The target is a response regulator transcription factor from an unclassified Aliivibrio.

Target sequence: MKNKINVILVDDIKFSRKVISFIINKNFGDKVNILDANNSNDVQSILNKNITINGIISDIMMPNGDGLELIHMLSGHNHKIPMIIVSSVNKKNIEKALNKAESSGVNILNAFKKPILAEDIVISIESFMQQEVNNQQVDYYV

Starting minibinder: MTRKEKFDELLEALRERGIDSSATPAEIERAADALLERRGEDDPEEALEFANLIRLYVRARRQ

Co-folded model of the target and the binder:
């Protein structure tokens, strides 16, 4: 059964979200619904809307530490929404953020260095779809 | 093409659309949007690189 997934794109630069959205739409069409967020507050607002979110793609180096604020906010959330992060910072700073996320129960599937490649975007969406398929398999034959 | 050459090309394209040192981030993003529509639909890697250069330019101007 085809399942449409909902993905939040988090980046304070609208142009960057538009480019990523275009690549997602070109590769997946109506299988993916994209929800835009500028910052962690926008993500919180989306999560409050009773919309099932299947994945988050986020720039962790947003101004004012908003990428790490997002991880902190998600650590308090009931759902283990899979997250892909994109970062321009060096590996040690990414590892600090990942360690905090892991100890807080945030589900980070992968982290990519900027600029993210189109193939990385495609793989990320496929991972969100795979997690959704695994979660929604139901045995009707018992 | 080097990153500096790509950035210089971006700056020139922005200047051709009237973006100067006083431009707001919103004005820069609108100009970038128009440039992408003319150039980037056939090459997703070029579009992603362009988006990254725009991000760097916009964030530098916020400082």
């Amino acid at each position: 059964m085809k399942n449409k997934i909902n993905v939040i794109l988090v980046d304070d630069i609208k142009f960057s979200r538009k480019v990523i959205s275009f690549i997602i739409n070109k590769n997946f069409g109506d299988k993916v619904n994209i929800l835009d967020a500028n910052n962690s507050n926008d993500v919180q607002s989306i999560l409050n809307k009773n919309i099932t979110i299947n994945g988050i793609i986020s720039d962790i180096m947003m101004p004012n530490g908003d990428g790490l604020e997002l991880i902190h906010m998600l650590s308090g959330h009931n759902h283990k929404i899979p997250m892909i992060i994109v970062s321009s910072v060096n590996k040690k700073n990414i590892e600090k953020a990942l360690n905090k996320a892991e100890s807080s129960g945030v589900n980070i599937l992968n982290a990519f260095k900027k600029p993210i490649l189109a193939e990385d975007i495609v793989i990320s969406i496929e991972s969100f779809m795979q997690q959704e398929v695994n979660n929604q398999q139901v045995d009707y034959y018992v | 093409m080097t990153r500096k050459e790509k950035f210089d090309e971006l700056l020139e394209a922005l200047r051709e659309r009237g973006i100067d040192s006083s431009a707001t981030p919103a004005e820069i993003e609108r100009a970038a949007d128009a440039l992408l529509e003319r150039r980037g639909e056939d090459d997703p890697e070029e579009a992603l690189e362009f988006a990254n250069l725009i991000r760097l330019y916009v964030r530098a101007r916020r400082q």

All structures and binding effects here are computational predictions, not measurements.

The starting design is the reference, and the first mutant changes E to S at position 45. This glutamate, on binder helix 3, rests against target L117 and A118 and hydrogen bonds to the A118 backbone. Predicted binding is weaker. The mutant has no reliably modelled pose, but serine may be too short to make those contacts.

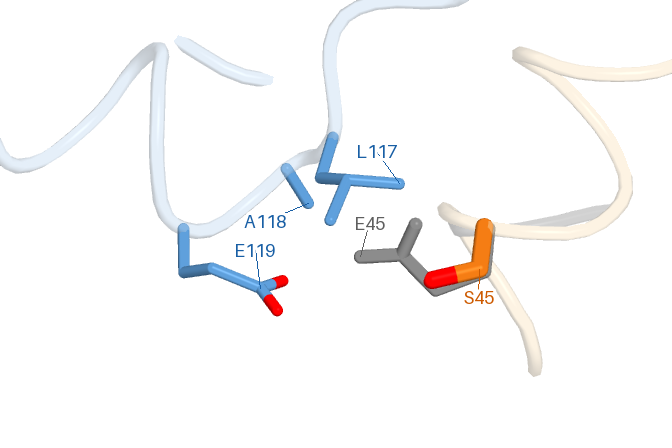
E to S at position 45, with the old side chain in gray, the new one in orange, and target L117, A118 and E119 in blue. These views use one predicted model apiece and draw its polar contacts as dashes; some don't hold up in repeat predictions, and the text doesn't count them.

Next is R to K at position 59, where the arginine forms salt bridges with target D11, D12 and D59 and hydrogen bonds to the M61 backbone. The mutation is predicted to impair binding. Its bound arrangement is uncertain. Lysine keeps the charge, but probably cannot span these partners as arginine's broad guanidinium group does.

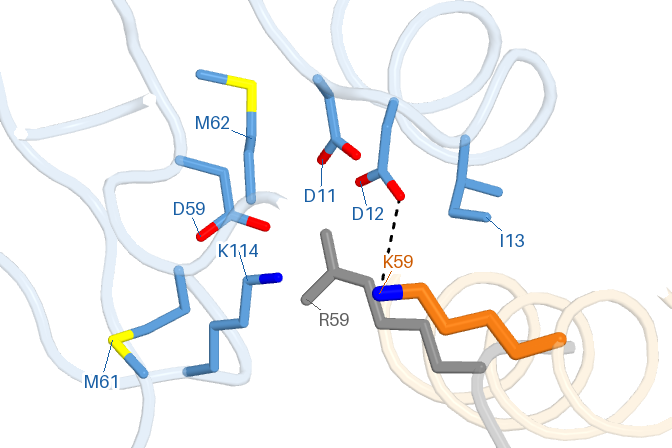
R to K at position 59, near target D11, D12, D59 and M61.

L to G at position 48 removes a helix 3 side chain nestled among target V19, I23, I116, L117, A118 and I121. This mutant is expected to be a weaker binder. It cannot be placed on the target with confidence. Glycine presumably leaves the hydrophobic pocket empty and may also loosen the helix.

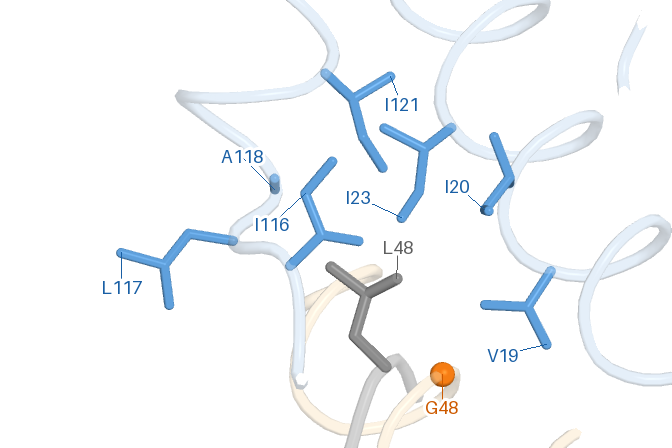
L to G at position 48, laid onto the reference pose, with target V19, I23, I116 and I121.

N to E at position 52 adds a negative charge where the asparagine touches target P115. Predicted binding is stronger, and this mutant becomes the reference. E52 keeps that contact and also reaches target K114, whose positive charge probably suits it. Elsewhere, binder E29 gains a salt bridge to target K18, while hydrogen bonds to target F15 and K26 drop out.

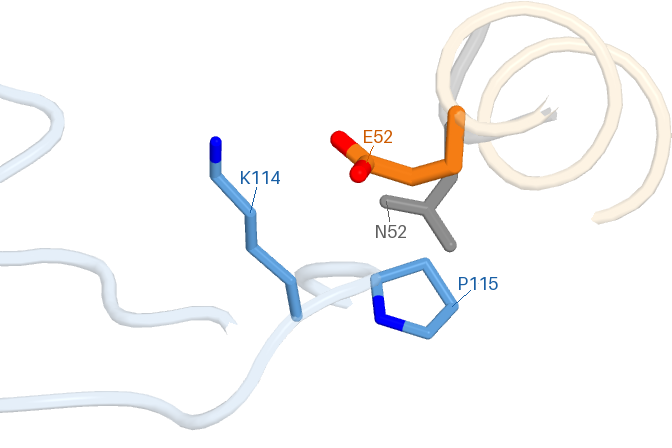
N to E at position 52, beside target K114 and P115.

E to N at position 45 replaces the glutamate lying against target L117 and hydrogen bonding to the A118 backbone. The mutation is predicted to improve binding and is carried forward with E52. Asparagine preserves those interactions and adds a hydrogen bond to target E119. A neutral amide may fit better beside that acidic residue, while offering reach that serine lacks.

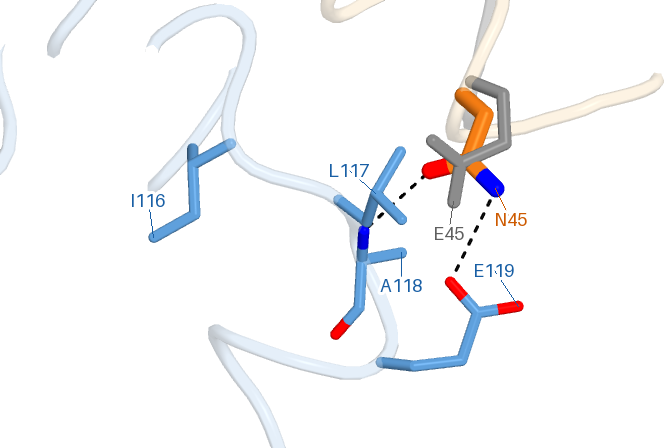
E to N at position 45, with target L117, A118 and E119.

On helix 2, A to V at position 32 enlarges a residue that sits against target F15. Predicted binding is much weaker. Valine still touches the ring, but F15 now meets binder I28 and E29 and loses L36, F50 and A51. The extra bulk seems to push it out of its seat between helices 2 and 3.

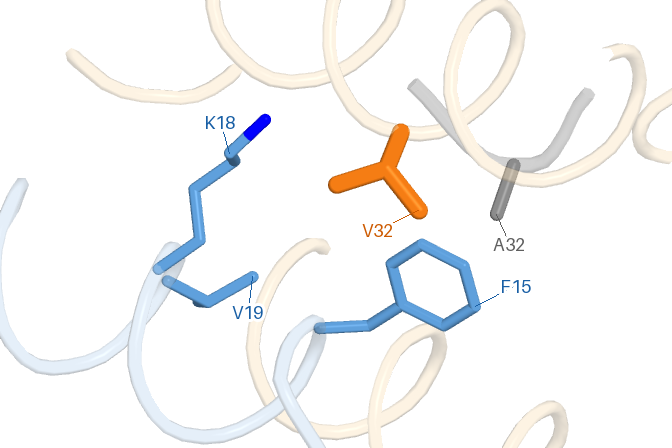
A to V at position 32, facing target F15, K18 and V19.

A double mutant combines I to L at position 54 with R to E at position 62. I54 touches target F15, and R62 forms a salt bridge with target D12. Predicted binding is essentially unchanged, so the reference stays. L54 still meets F15, E62 has no lasting partner, and binder E52 gains a salt bridge to target K114. Either the R62 bridge is dispensable or other changes offset its loss.

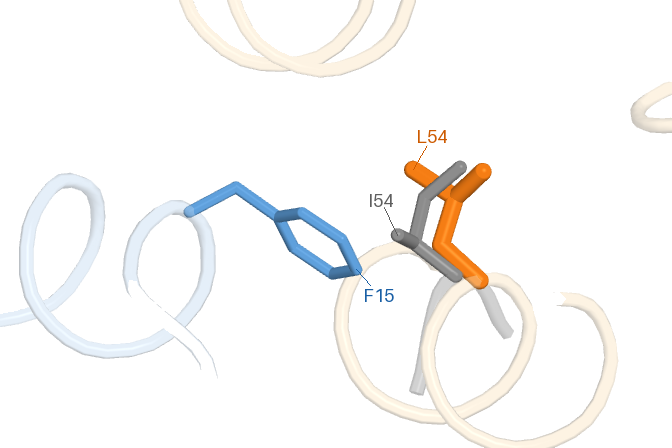
I to L at position 54, next to target F15.

L to F at position 10 alters a helix 1 residue with no stable target contact. This mutant is expected to be a much weaker binder. Phenylalanine does not engage the target either, but binder F50 loses target F15 and binder A51 loses target V19. The larger ring may disturb how the binder's helices fit together.

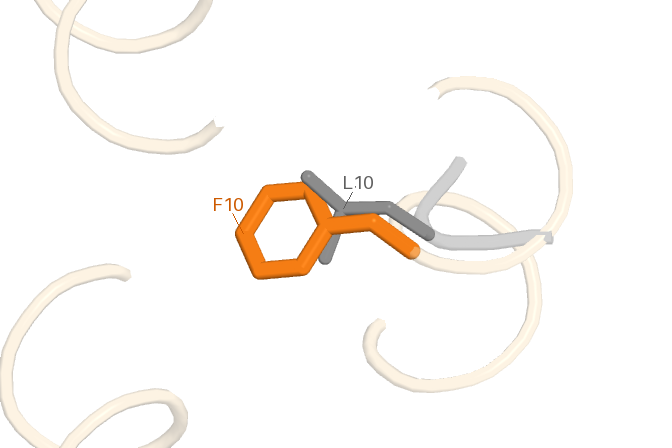
L to F at position 10, with no target residue close enough to show.

E to Q at position 29 comes with E to K at position 41. In the reference, E29 lies against target K14, and loop residue E41 has no consistent partner. Together they are predicted to impair binding severely. Q29 only grazes target F15 and K18, while K41 reaches target F22 and makes a backbone hydrogen bond to K26. Losing an acid near target K14 and K18 is a plausible cause, though the mutations cannot be separated.

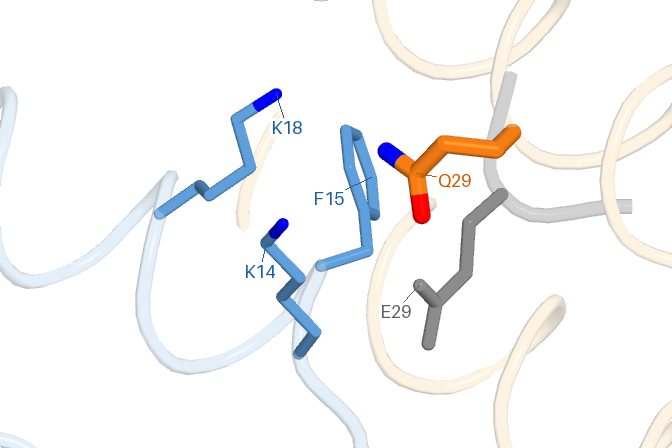
E to Q at position 29, near target K14, F15 and K18.

Another pair is A to L at position 32 and R to D at position 62, whose original residues meet target F15 and D12, respectively. Predicted binding is far weaker. L32 touches target F15 and V19, and D62 makes no lasting contact. F15 exchanges binder neighbours just as it does with valine, which suggests crowding again, although the acid at 62 may contribute.

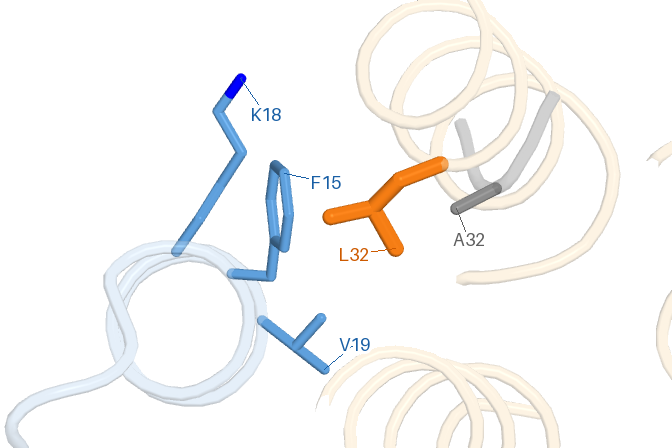
A to L at position 32, with the reference binder laid onto the new pose beside target F15, K18 and V19.

R to F at position 3 is paired with R to K at position 55. R3 only brushes target P115. R55 forms salt bridges with target D11 and D59, touches I13, hydrogen bonds to S16 and lies near the like-charged K114. This mutant is expected to be a stronger binder, and both mutations join the reference.

F3 has no stable target contact, and K55 keeps the arginine's partners. Salt bridges appear from binder E52 to target K114 and from binder R59 to target D11, and binder A51 meets target S16. The charged patch may fit together better, but neither mutation can take the credit alone.

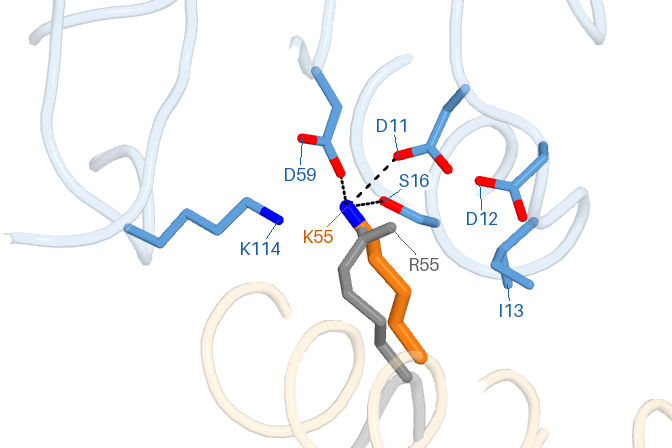
R to K at position 55, among target D11, I13, S16, D59 and K114.

E to D at position 29 shortens a side chain that now rests on target K14 and forms a salt bridge with K18. The mutation is predicted to impair binding greatly. Aspartate holds neither contact despite having the same charge, so this position appears to need glutamate's reach.

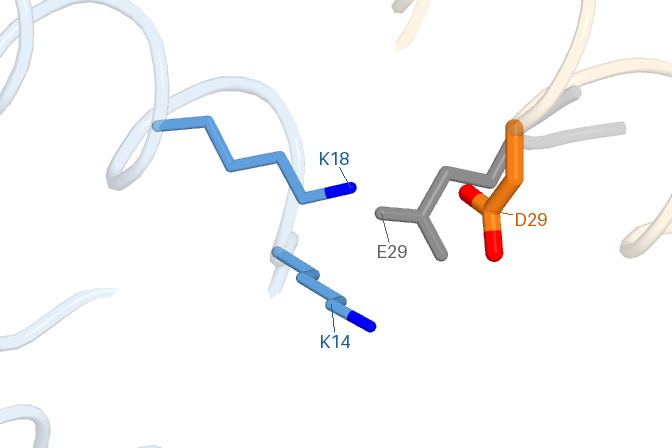
E to D at position 29, with target K14 and K18.

A to Y at position 47 is combined with K to R at position 55. A47 just skims target V19, while K55 engages target D11, D59, I13 and S16. Predicted binding is weaker. Y47 leans on target F22 and R55 retains the lysine's partners, but binder R59 loses target D11 and P63. Either larger side chain could be shifting helix 3.

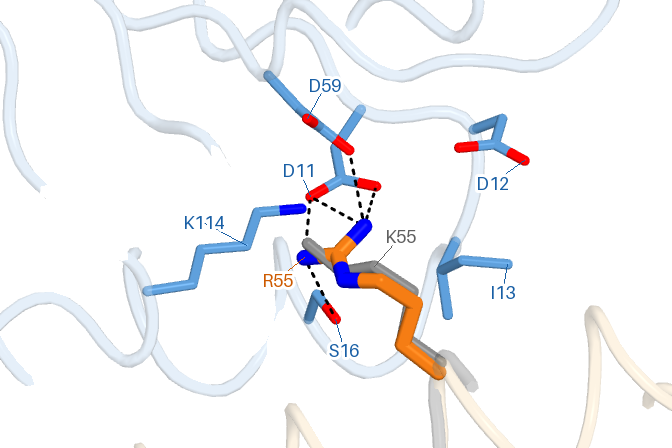
K to R at position 55, surrounded by target D11, I13, S16, D59 and K114.

L to E at position 48 and V to I at position 58 change the leucine in the target's hydrophobic pocket and a valine touching target I13. The result is expected to be a far weaker binder. I58 keeps its contact. E48 still meets target V19, I23 and I116 but loses L117, A118 and I121. Burying a charge among nonpolar residues is the likelier problem, though it is not tested alone.

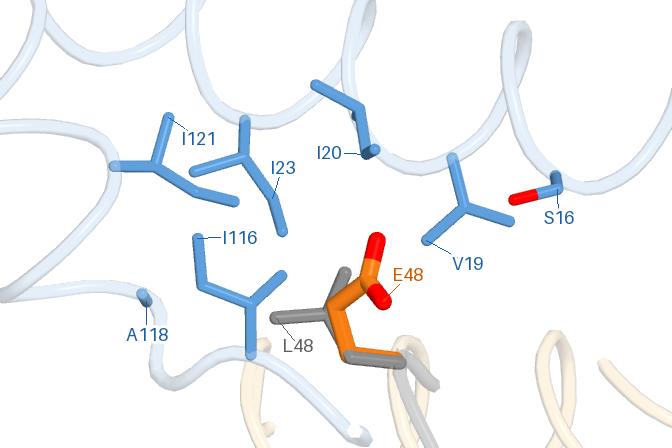
L to E at position 48, amid target V19, I23, I116, A118 and I121.

K to L at position 6 replaces a helix 1 lysine that has no persistent contact with the target. Predicted binding is much weaker. Leucine makes none either. Binder E29 slips off target K14 and binder E41 picks up target F22, but these shifts do not readily explain so large an effect.

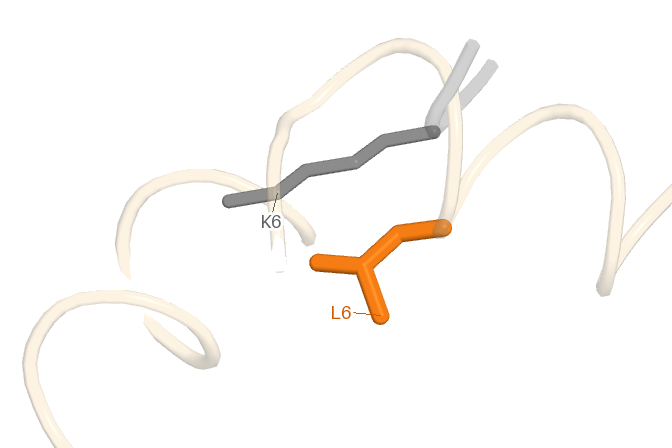
K to L at position 6, with the reference binder laid onto the new pose and no target residue nearby.

L to F at position 10 is tried again, now with F3 and K55 present and the leucine still away from the interface. It is predicted to impair binding sharply here too. F10 stays off the target, while helix 2 contacts rearrange and binder E29 loses target K14. The same result in both backgrounds supports an indirect effect through the binder's fold.

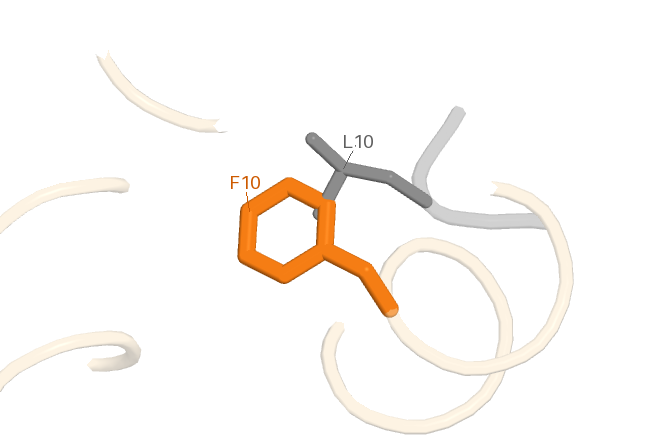
L to F at position 10 in the updated reference, with no target residue within view.

N to E at position 45 restores the starting residue where asparagine touches target L117 and hydrogen bonds to the A118 backbone. This mutant is expected to be a weaker binder, so N45 stays. Glutamate makes the same contacts, so these do not explain the difference. Repulsion from target E119 would fit the results in both directions.

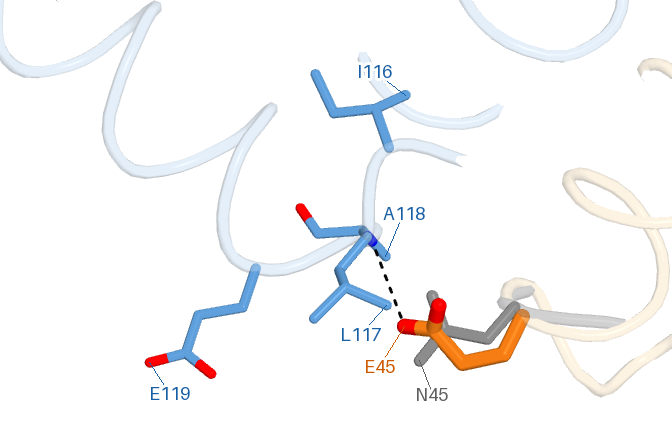
N to E at position 45, alongside target L117, A118 and E119.

A to Y at position 47, this time alone, replaces the alanine that lightly touches target V19. Predicted binding is far weaker. Tyrosine settles against V19, while binder A51 loses that contact and binder E29 loses target K14. The ring may crowd a close-fitting surface. It could also account for the earlier double mutant's result, which therefore does not show that lysine beats arginine at 55.

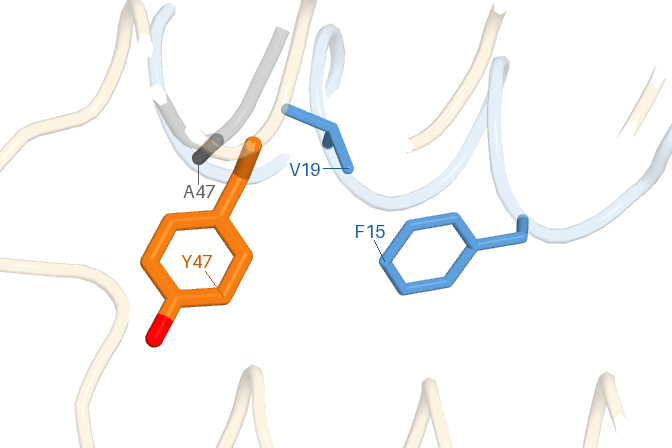
A to Y at position 47, near target F15 and V19.

S to P at position 22 changes a binder loop residue with no regular target contact. The mutation is predicted to impair binding substantially. Proline also stays clear of the target, and binder E29 trades its contact with target K14 for a hydrogen bond to the F15 backbone. The contacts give no clear cause, but a restricted loop might reposition helix 2.

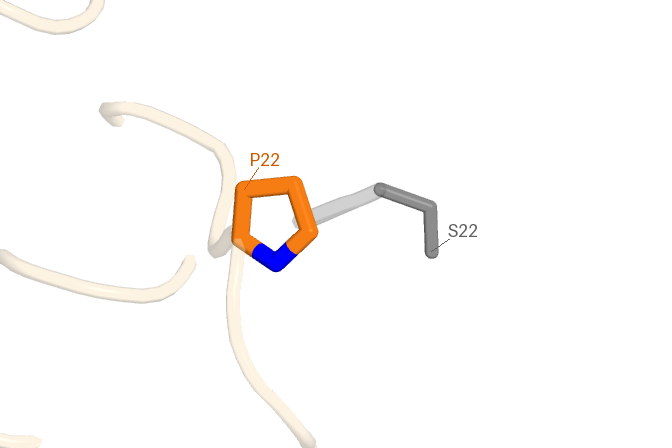
S to P at position 22, with the reference binder laid onto the new pose and no target residue in range.

The best design overall carries R to F at position 3, E to N at position 45, N to E at position 52 and R to K at position 55. It has a confidently modelled interface and is expected to be a much stronger binder than the starting design.

Its sequence: MTFKEKFDELLEALRERGIDSSATPAEIERAADALLERRGEDDPNEALEFAELIKLYVRARRQ

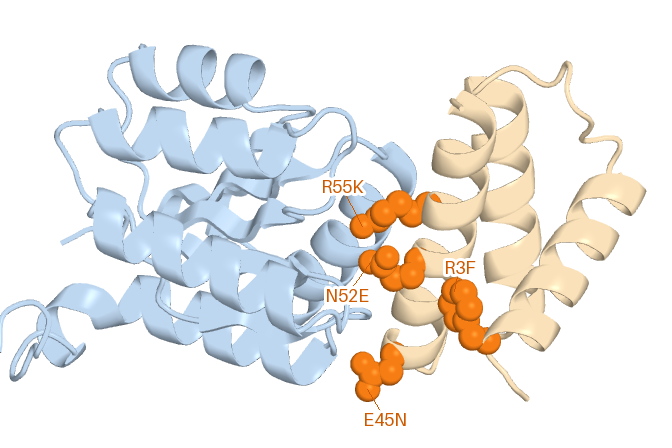
The whole final complex, with the target pale blue, the binder pale orange and the side chains that differ from the start as orange spheres.

For this target, the predictions favor a snug hydrophobic centre built from helices 2 and 3. Binder L48 fills the pocket lined by target V19, I23, I116 and I121. Target F15 sits among binder A32, L36, F50, A51 and I54, and positions 32 and 47 do best as small alanines.

Around that centre, they favor complementary charges with enough reach. Binder K55 and R59 face the target's acidic cluster of D11, D12 and D59, with arginine preferred at 59, while binder R62 appears less important. Glutamates at 29 and 52 pair with target K18 and K114, respectively, and binder D33 also meets K18. At 45, neutral asparagine is preferred for hydrogen bonding to the target backbone beside E119.

The predictions argue against bulk at 32 or 47, glycine or probably a charge at 48, serine at 45, and a shorter or possibly a neutral residue at 29. They also disfavor leucine at 6, phenylalanine at 10 and proline at 22, so even positions away from the target cannot be assumed free to change.